# Editing a minibinder against a surface-adhesin protein E-like domain

The target was a surface-adhesin protein E-like domain-containing protein from Flavobacteriaceae, possibly just one domain of it: MKYLIILFFAFYLNANSQTSDWKLLNENEEYKLFTRDHSDKAAWYKIEYKKIKVNETIFGNKQKIKKILILHKFDCENKMIGTLAEISYDENGDTIDSNDYGKYADLENVIPDSLGEMILFKFCN

The starting design was a minibinder of 66 residues: EFYIKLDMIYGGRPIRISVYYNKGENKASIRVKDLPTGRELSSSVKIKSLEEIVEIVDIALKRLTQ

Every structure and outcome here was computed, and none was measured.

The site had two main parts. In one, the target's loop residues I58 and F59 lay against a hydrophobic patch formed by the binder's third and fourth strands and its helix, while nearby target E56 made a backbone hydrogen bond with strand 4. In the other, the target's D97 to D100 strand led into a loop bearing Y101 and Y104, which met the binder's first two strands. Acidic target residues, including E86 and E108, were scattered around the site.

## Step 1: R31→K

I'd call R31→K neutral for predicted binding. On binder strand 3, arginine had formed a salt bridge with target E86, and lysine did the same, so either positive group apparently served. The starting design remained the parent sequence, the best so far and the basis for the next edit.

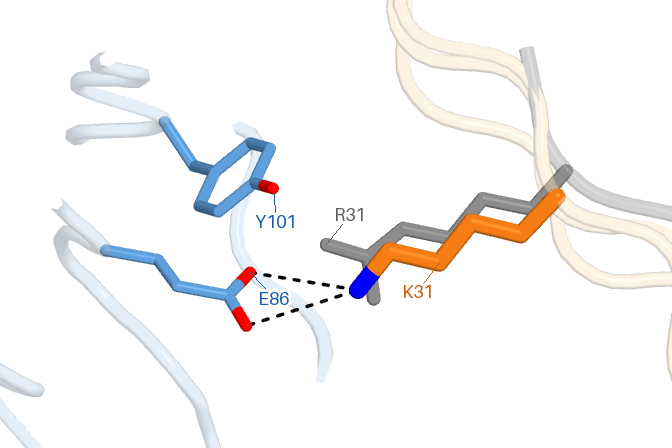
Binder R31→K, with the old side chain gray, the new one orange, and target E86 and Y101 blue. The close-ups each come from a single predicted structure, whose polar contacts are dashed; some don't hold up in repeat predictions, and the text doesn't count them.

## Step 2: I30→W

Judged against the parent sequence, the I30→W variant's predicted hold was looser. Both side chains reached from strand 3 to target I58, but with tryptophan the pose shifted. Binder Y3 and S18 gained hydrogen bonds to target D106, binder R16 replaced K5 in pairing with target E108, and some packing on target Y101 and Y104 disappeared. The indole was probably too bulky for the original fit, and isoleucine stayed.

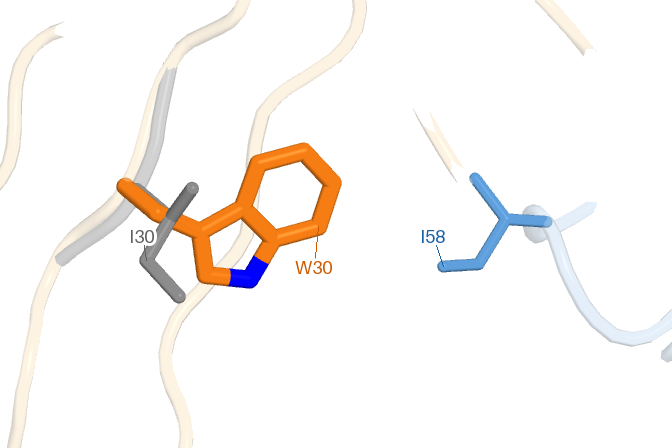
I30→W beside target I58, with the old binder laid onto the new pose.

## Step 3: Y20→R

With Y20→R, the binder was predicted to underperform the parent sequence. The strand 2 tyrosine had rested on target Y101 and hydrogen-bonded to the backbone of target D100. Arginine still touched Y101 and paired with target E108, but gave up that hydrogen bond. Other polar contacts rearranged, and binder Y3 came off both target tyrosines. I suspect a salt bridge was poor compensation for a disrupted aromatic cluster. The edit was dropped.

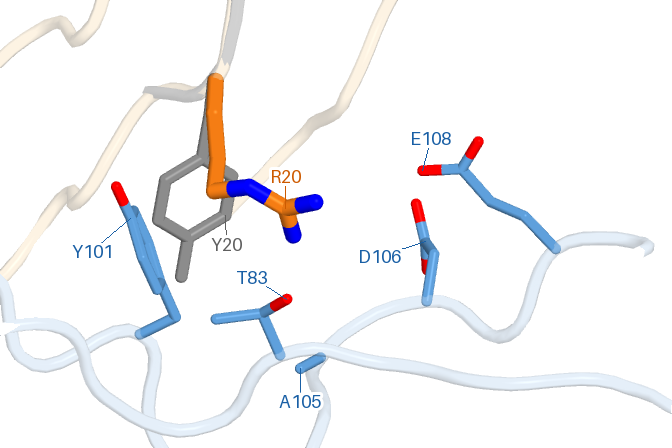
Y20→R near target Y101, D106 and E108, with the old binder laid onto the new pose.

## Step 4: E1→S and P14→L

Once E1→S and P14→L were made, binding was expected to increase, and the variant became the parent sequence. The binder's first residue lay against target Y104 before and after, while position 14 on strand 2 had no lasting contact. Binder Y20, however, gained packing on target D100 and Y104. Removing a negative charge near an acidic surface may have helped, as may relieving a strand of proline; the two were not separated.

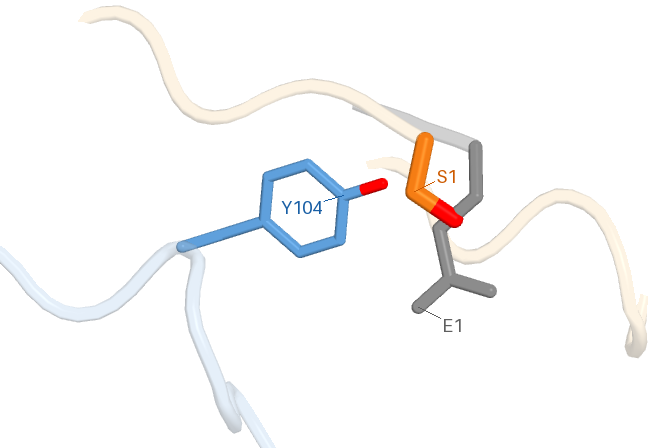
E1→S beside target Y104.

## Step 5: Y20→F

Y20→F was what I'd call a winner for predicted binding, and it was carried forward. Phenylalanine kept the ring's contacts with target D100, Y101 and Y104, losing only the hydrogen bond to the D100 backbone. The ring seemed to be the useful part, and the hydroxyl's bond may not have repaid the cost of stripping away its water.

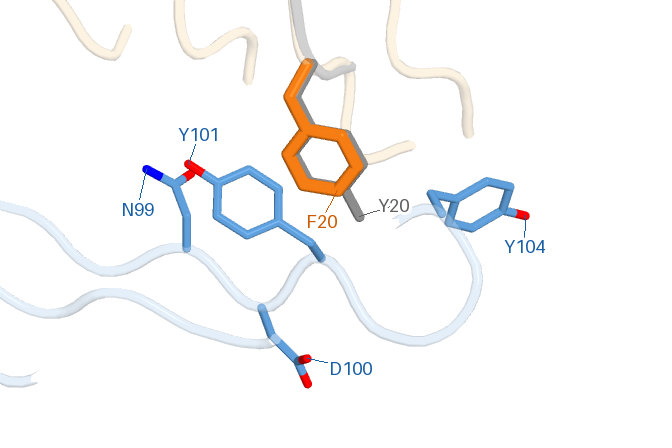
Y20→F among target N99, D100, Y101 and Y104.

## Step 6: R13→H

Against the parent sequence, the R13→H variant's modelled hold was neither firmer nor looser. Neither residue at this strand 2 position engaged the target consistently, which presumably left little to gain or lose. Arginine was retained.

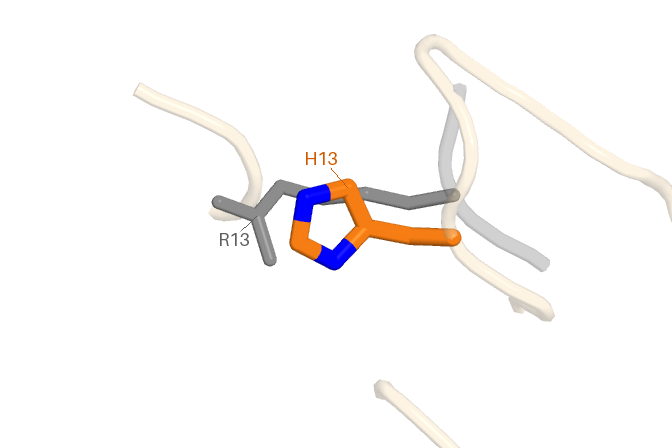
R13→H, with no target residue close enough to draw.

## Step 7: F20→L

When F20→L was assessed, the binder underperformed the parent sequence in the prediction. Leucine touched target N99 and Y101 but no longer reached D100 or Y104. Binder S1 and K5 picked up polar contacts with target Y104 and D106, respectively, while binder R39 lost its salt bridge to target E56. Hydrophobicity alone seemed insufficient where a broad, flat ring had fitted, and phenylalanine stayed.

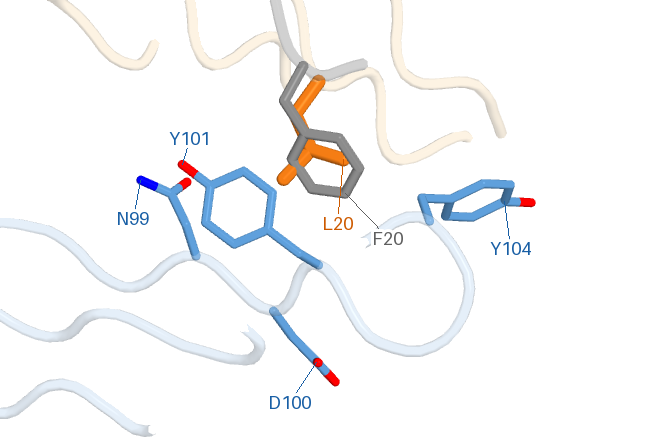
F20→L among target N99, D100, Y101 and Y104.

## Step 8: N22→D, G24→R, R31→K and P36→K

With N22→D, G24→R, R31→K and P36→K together, binding was expected to stay level. Binder position 22 on strand 2 and loop positions 24 and 36 had no stable target partner before or after. This time K31 did not maintain the salt bridge to target E86, suggesting that it was dispensable, although the other edits could have masked a cost. None was kept.

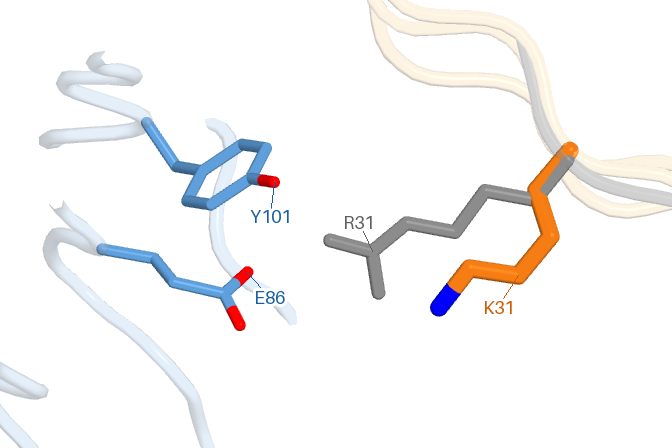
R31→K near target E86 and Y101.

## Step 9: Y3→L

I'd rate Y3→L neutral for computed binding. The strand 1 tyrosine had spanned target Y101 and Y104, whereas leucine met only Y104. A ring appeared unnecessary here, perhaps because binder F20 already covered target Y101. The parent sequence was unchanged.

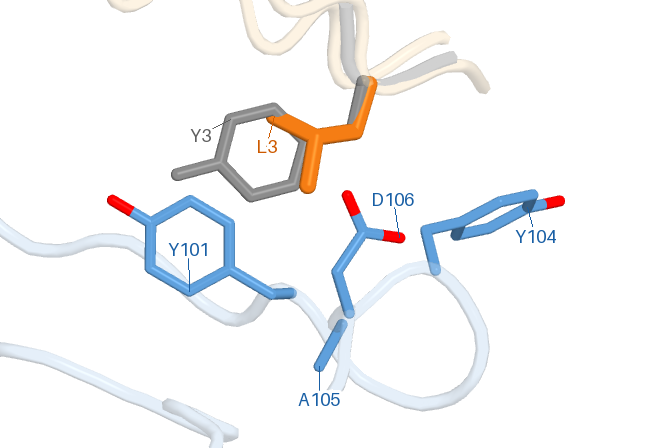
Y3→L beside target Y101, Y104, A105 and D106.

## Step 10: I59→L

Compared with the parent sequence, the I59→L variant had a predicted grip that was no tighter and no weaker. On the binder's helix, isoleucine had leaned on target I58, and leucine reached target F59 as well. The extra contact brought no evident benefit to this swap of similar hydrophobic side chains, and it was not adopted.

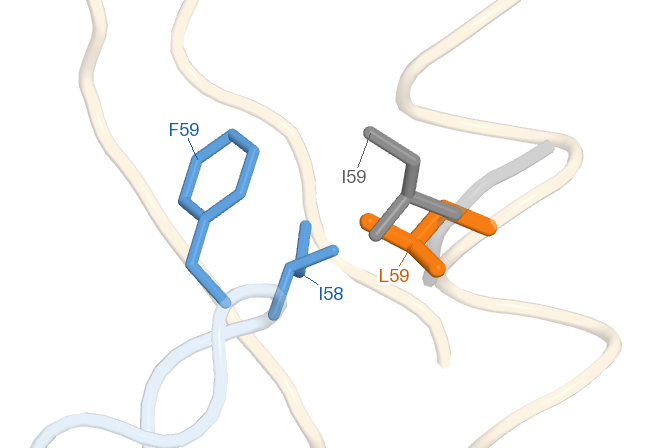
Binder I59→L beside target I58 and F59.

## Step 11: K27→L and S42→H

Carrying K27→L and S42→H, the binder was predicted to fall short of the parent sequence. On strand 3, K27 had made a salt bridge to target D97 and a hydrogen bond to the backbone of target S98; leucine merely grazed S98. On strand 4, S42 had only brushed target E56 to I58 in this parent, and histidine hydrogen-bonded to target D97. Losing the lysine seemed the likelier cause, though neither edit was tried alone. Both were discarded.

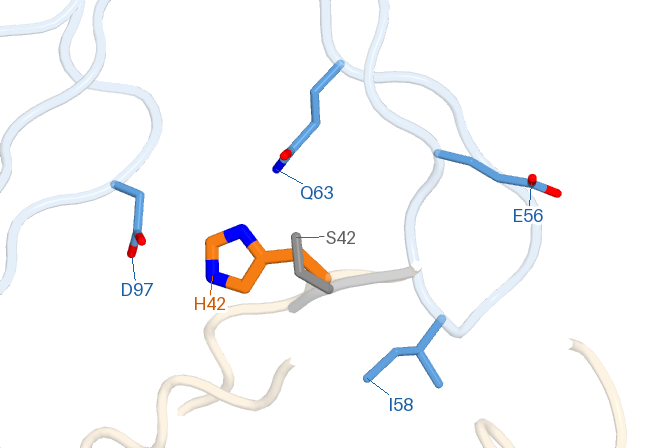
S42→H with target E56, I58, Q63 and D97.

## Step 12: Y3→L, K46→I, V57→I and A60→G

Once Y3→L, K46→I, V57→I and A60→G were combined, binding was expected to rise, and all four entered the parent sequence. Binder L3 again kept target Y104 and released Y101. Binder positions 46 on strand 4 and 57 on the helix made no persistent contact either way.

Further along the helix, the new glycine hardly reached target I58, where alanine had packed. Binder I59 gained contact with target F59, and binder R63 settled against target G60 while losing a salt bridge to target E56. The helix may have seated better, but no single edit could be credited, and Y3→L alone had been neutral.

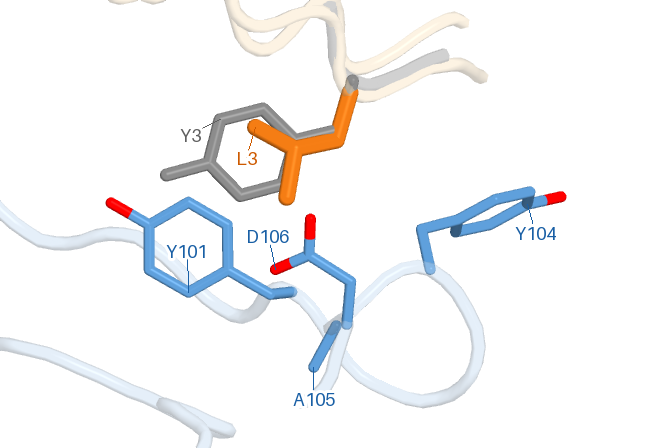
Y3→L near target Y101, Y104, A105 and D106.

## Step 13: V45→D

I'd call V45→D a heavy loser for predicted binding. Valine on strand 4 had sat against target F59; with aspartate, the binder could not be placed reliably, so there were no new contacts to read. A carboxylate would probably be costly to bury against a phenyl ring, especially near acidic target D97. Valine stayed.

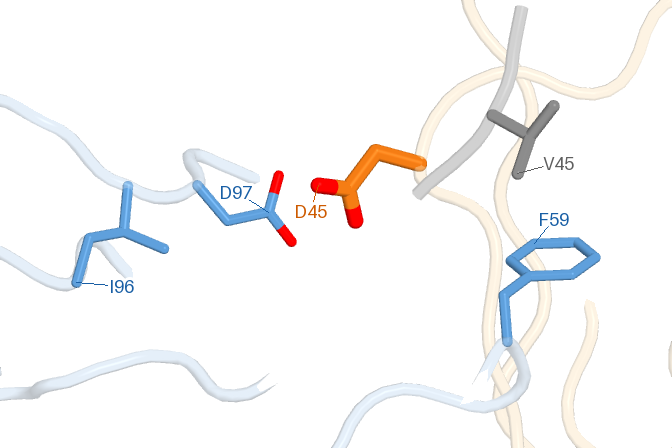
V45→D laid onto the earlier design's pose, with target F59, I96 and D97.

## Step 14: I59→R

Judged against the parent sequence, the I59→R variant's computed hold was about the same. Arginine still lay along target I58 and F59, presumably using its aliphatic stem while its charge stayed exposed. Binder S42 gained a backbone hydrogen bond with target I58, and binder R63 recovered its salt bridge to target E56, without net advantage. The edit was not kept.

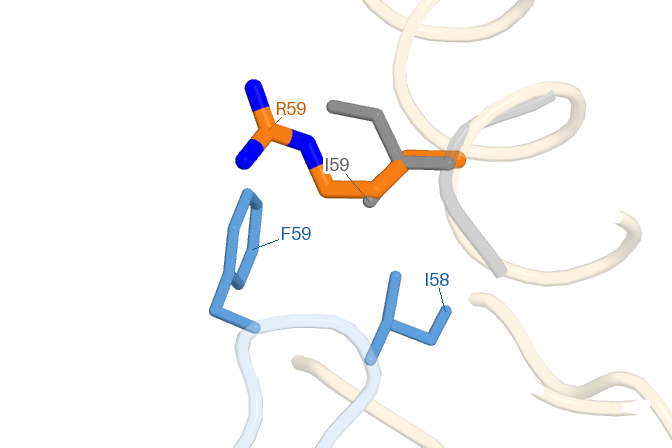
Binder I59→R beside target I58 and F59.

## Step 15: F20→Y and R63→L

Assessed with F20→Y and R63→L, the modelled binder underperformed the parent sequence. Tyrosine preserved the ring packing and restored the hydrogen bond to target D100. On the helix, leucine lost arginine's hydrogen bond to the backbone of target I58 and only skimmed the surface around target G60. Step 5 had already favored phenylalanine over tyrosine, so the share due to R63→L remained uncertain. Neither went forward.

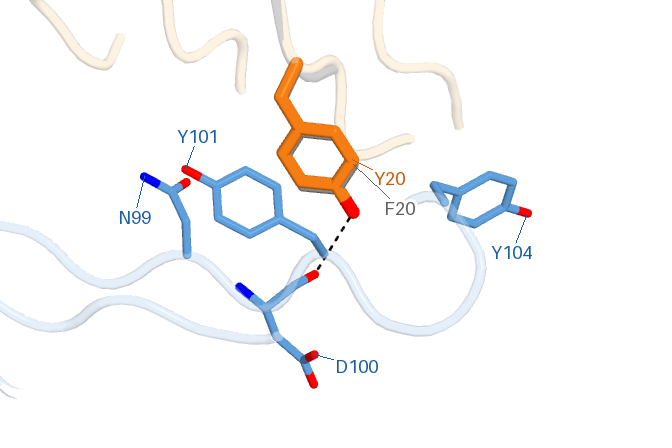
F20→Y among target N99, D100, Y101 and Y104.

## Step 16: F20→K and L41→N

With F20→K and L41→N in place, binding was expected to drop sharply, and the pair was rejected. Binder F20 had covered target D100, Y101 and Y104, and L41 on strand 4 had covered target E56, T57 and I58. No trustworthy pose emerged for the variant. Polar replacements probably undermined both parts of the site at once, though I could not apportion the damage.

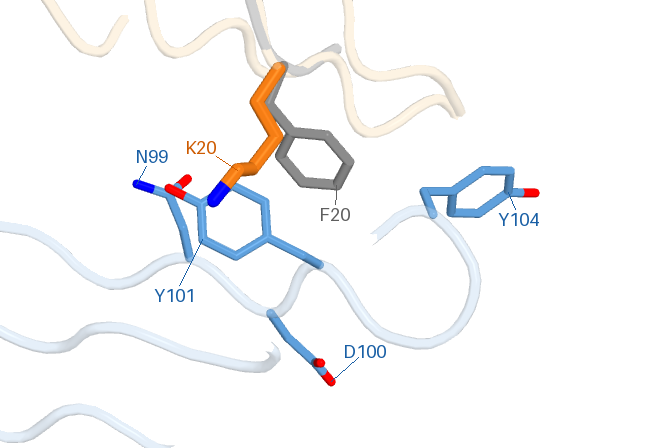
F20→K laid onto the earlier design's pose, with target N99, D100, Y101 and Y104.

## Step 17: R13→H

I'd call R13→H, now made on the newer parent sequence, neutral again for predicted binding. Neither side chain found a regular partner on the target, so the intervening edits had apparently given this position no new role. Arginine remained.

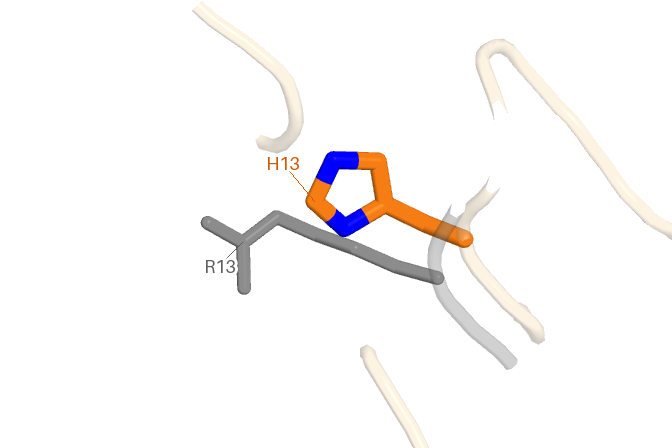
R13→H, with no target residue within drawing distance.

## Step 18: S18→T, E25→K, S29→H and R31→E

The variant with S18→T, E25→K, S29→H and R31→E was predicted to hold the target about as firmly as the parent sequence. Binder positions 18 on strand 2 and 25 in a loop lacked sustained contacts in both designs. On strand 3, H29 packed against target N99 where serine had hydrogen-bonded, and E31 lost the salt bridge to target E86. Tolerance of this charge reversal again suggested a minor role for that bridge, unless the other edits compensated. None was adopted.

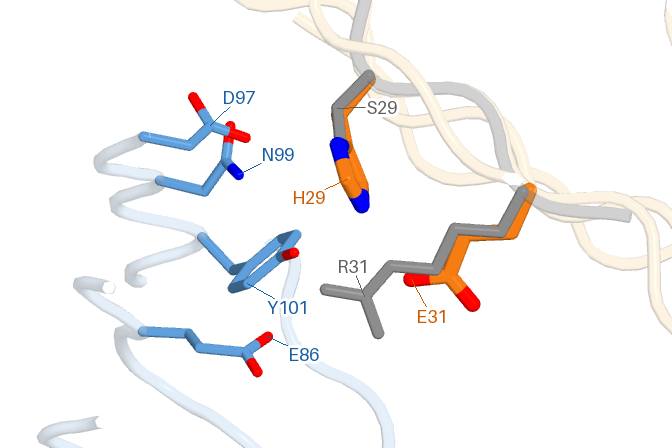
S29→H and R31→E with target E86, D97, N99 and Y101.

## The final design and what the target wants

The best design overall came from step 12: SFLIKLDMIYGGRLIRISVFYNKGENKASIRVKDLPTGRELSSSVIIKSLEEIVEIIDIGLKRLTQ

It carried E1→S, Y3→L, P14→L, Y20→F, K46→I, V57→I and A60→G. It was predicted to bind far better than the starting design, with a confidently modelled interface.

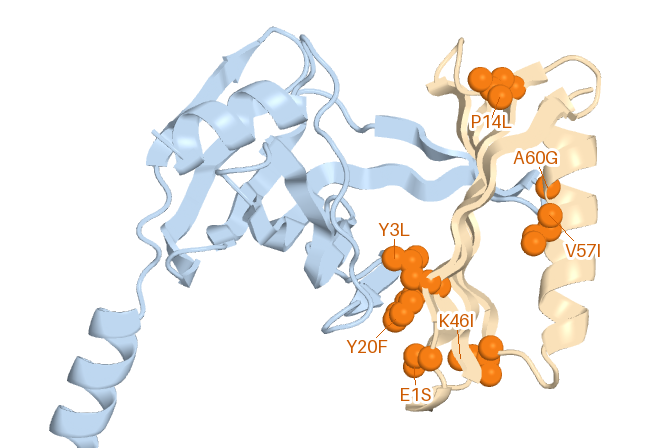
The final complex, with the target pale blue, the binder pale orange, and side chains that differ from the start as orange spheres.

The predictions favored hydrophobic packing at both parts of the site. Against target Y101 and Y104, binder position 20 did best as phenylalanine, ahead of tyrosine, leucine and arginine, while position 3 accepted leucine or tyrosine. Around target I58 and F59, the favored design kept aliphatic side chains at binder I30, L41, V45 and I56, with position 59 tolerating isoleucine, leucine or arginine.

Around that packing, the favored design retained binder K27 against target D97 and binder R63 against the backbone of target I58, although each was replaced only alongside another edit. Binder K5 and R39 also met target carboxylates but were never edited, and position 31 appeared permissive. The predictions argued against a bulky ring at binder position 30, against losing the ring at 20 and, most strongly, against putting charged or polar groups into the hydrophobic contacts, as with aspartate at 45 or lysine at 20 combined with asparagine at 41.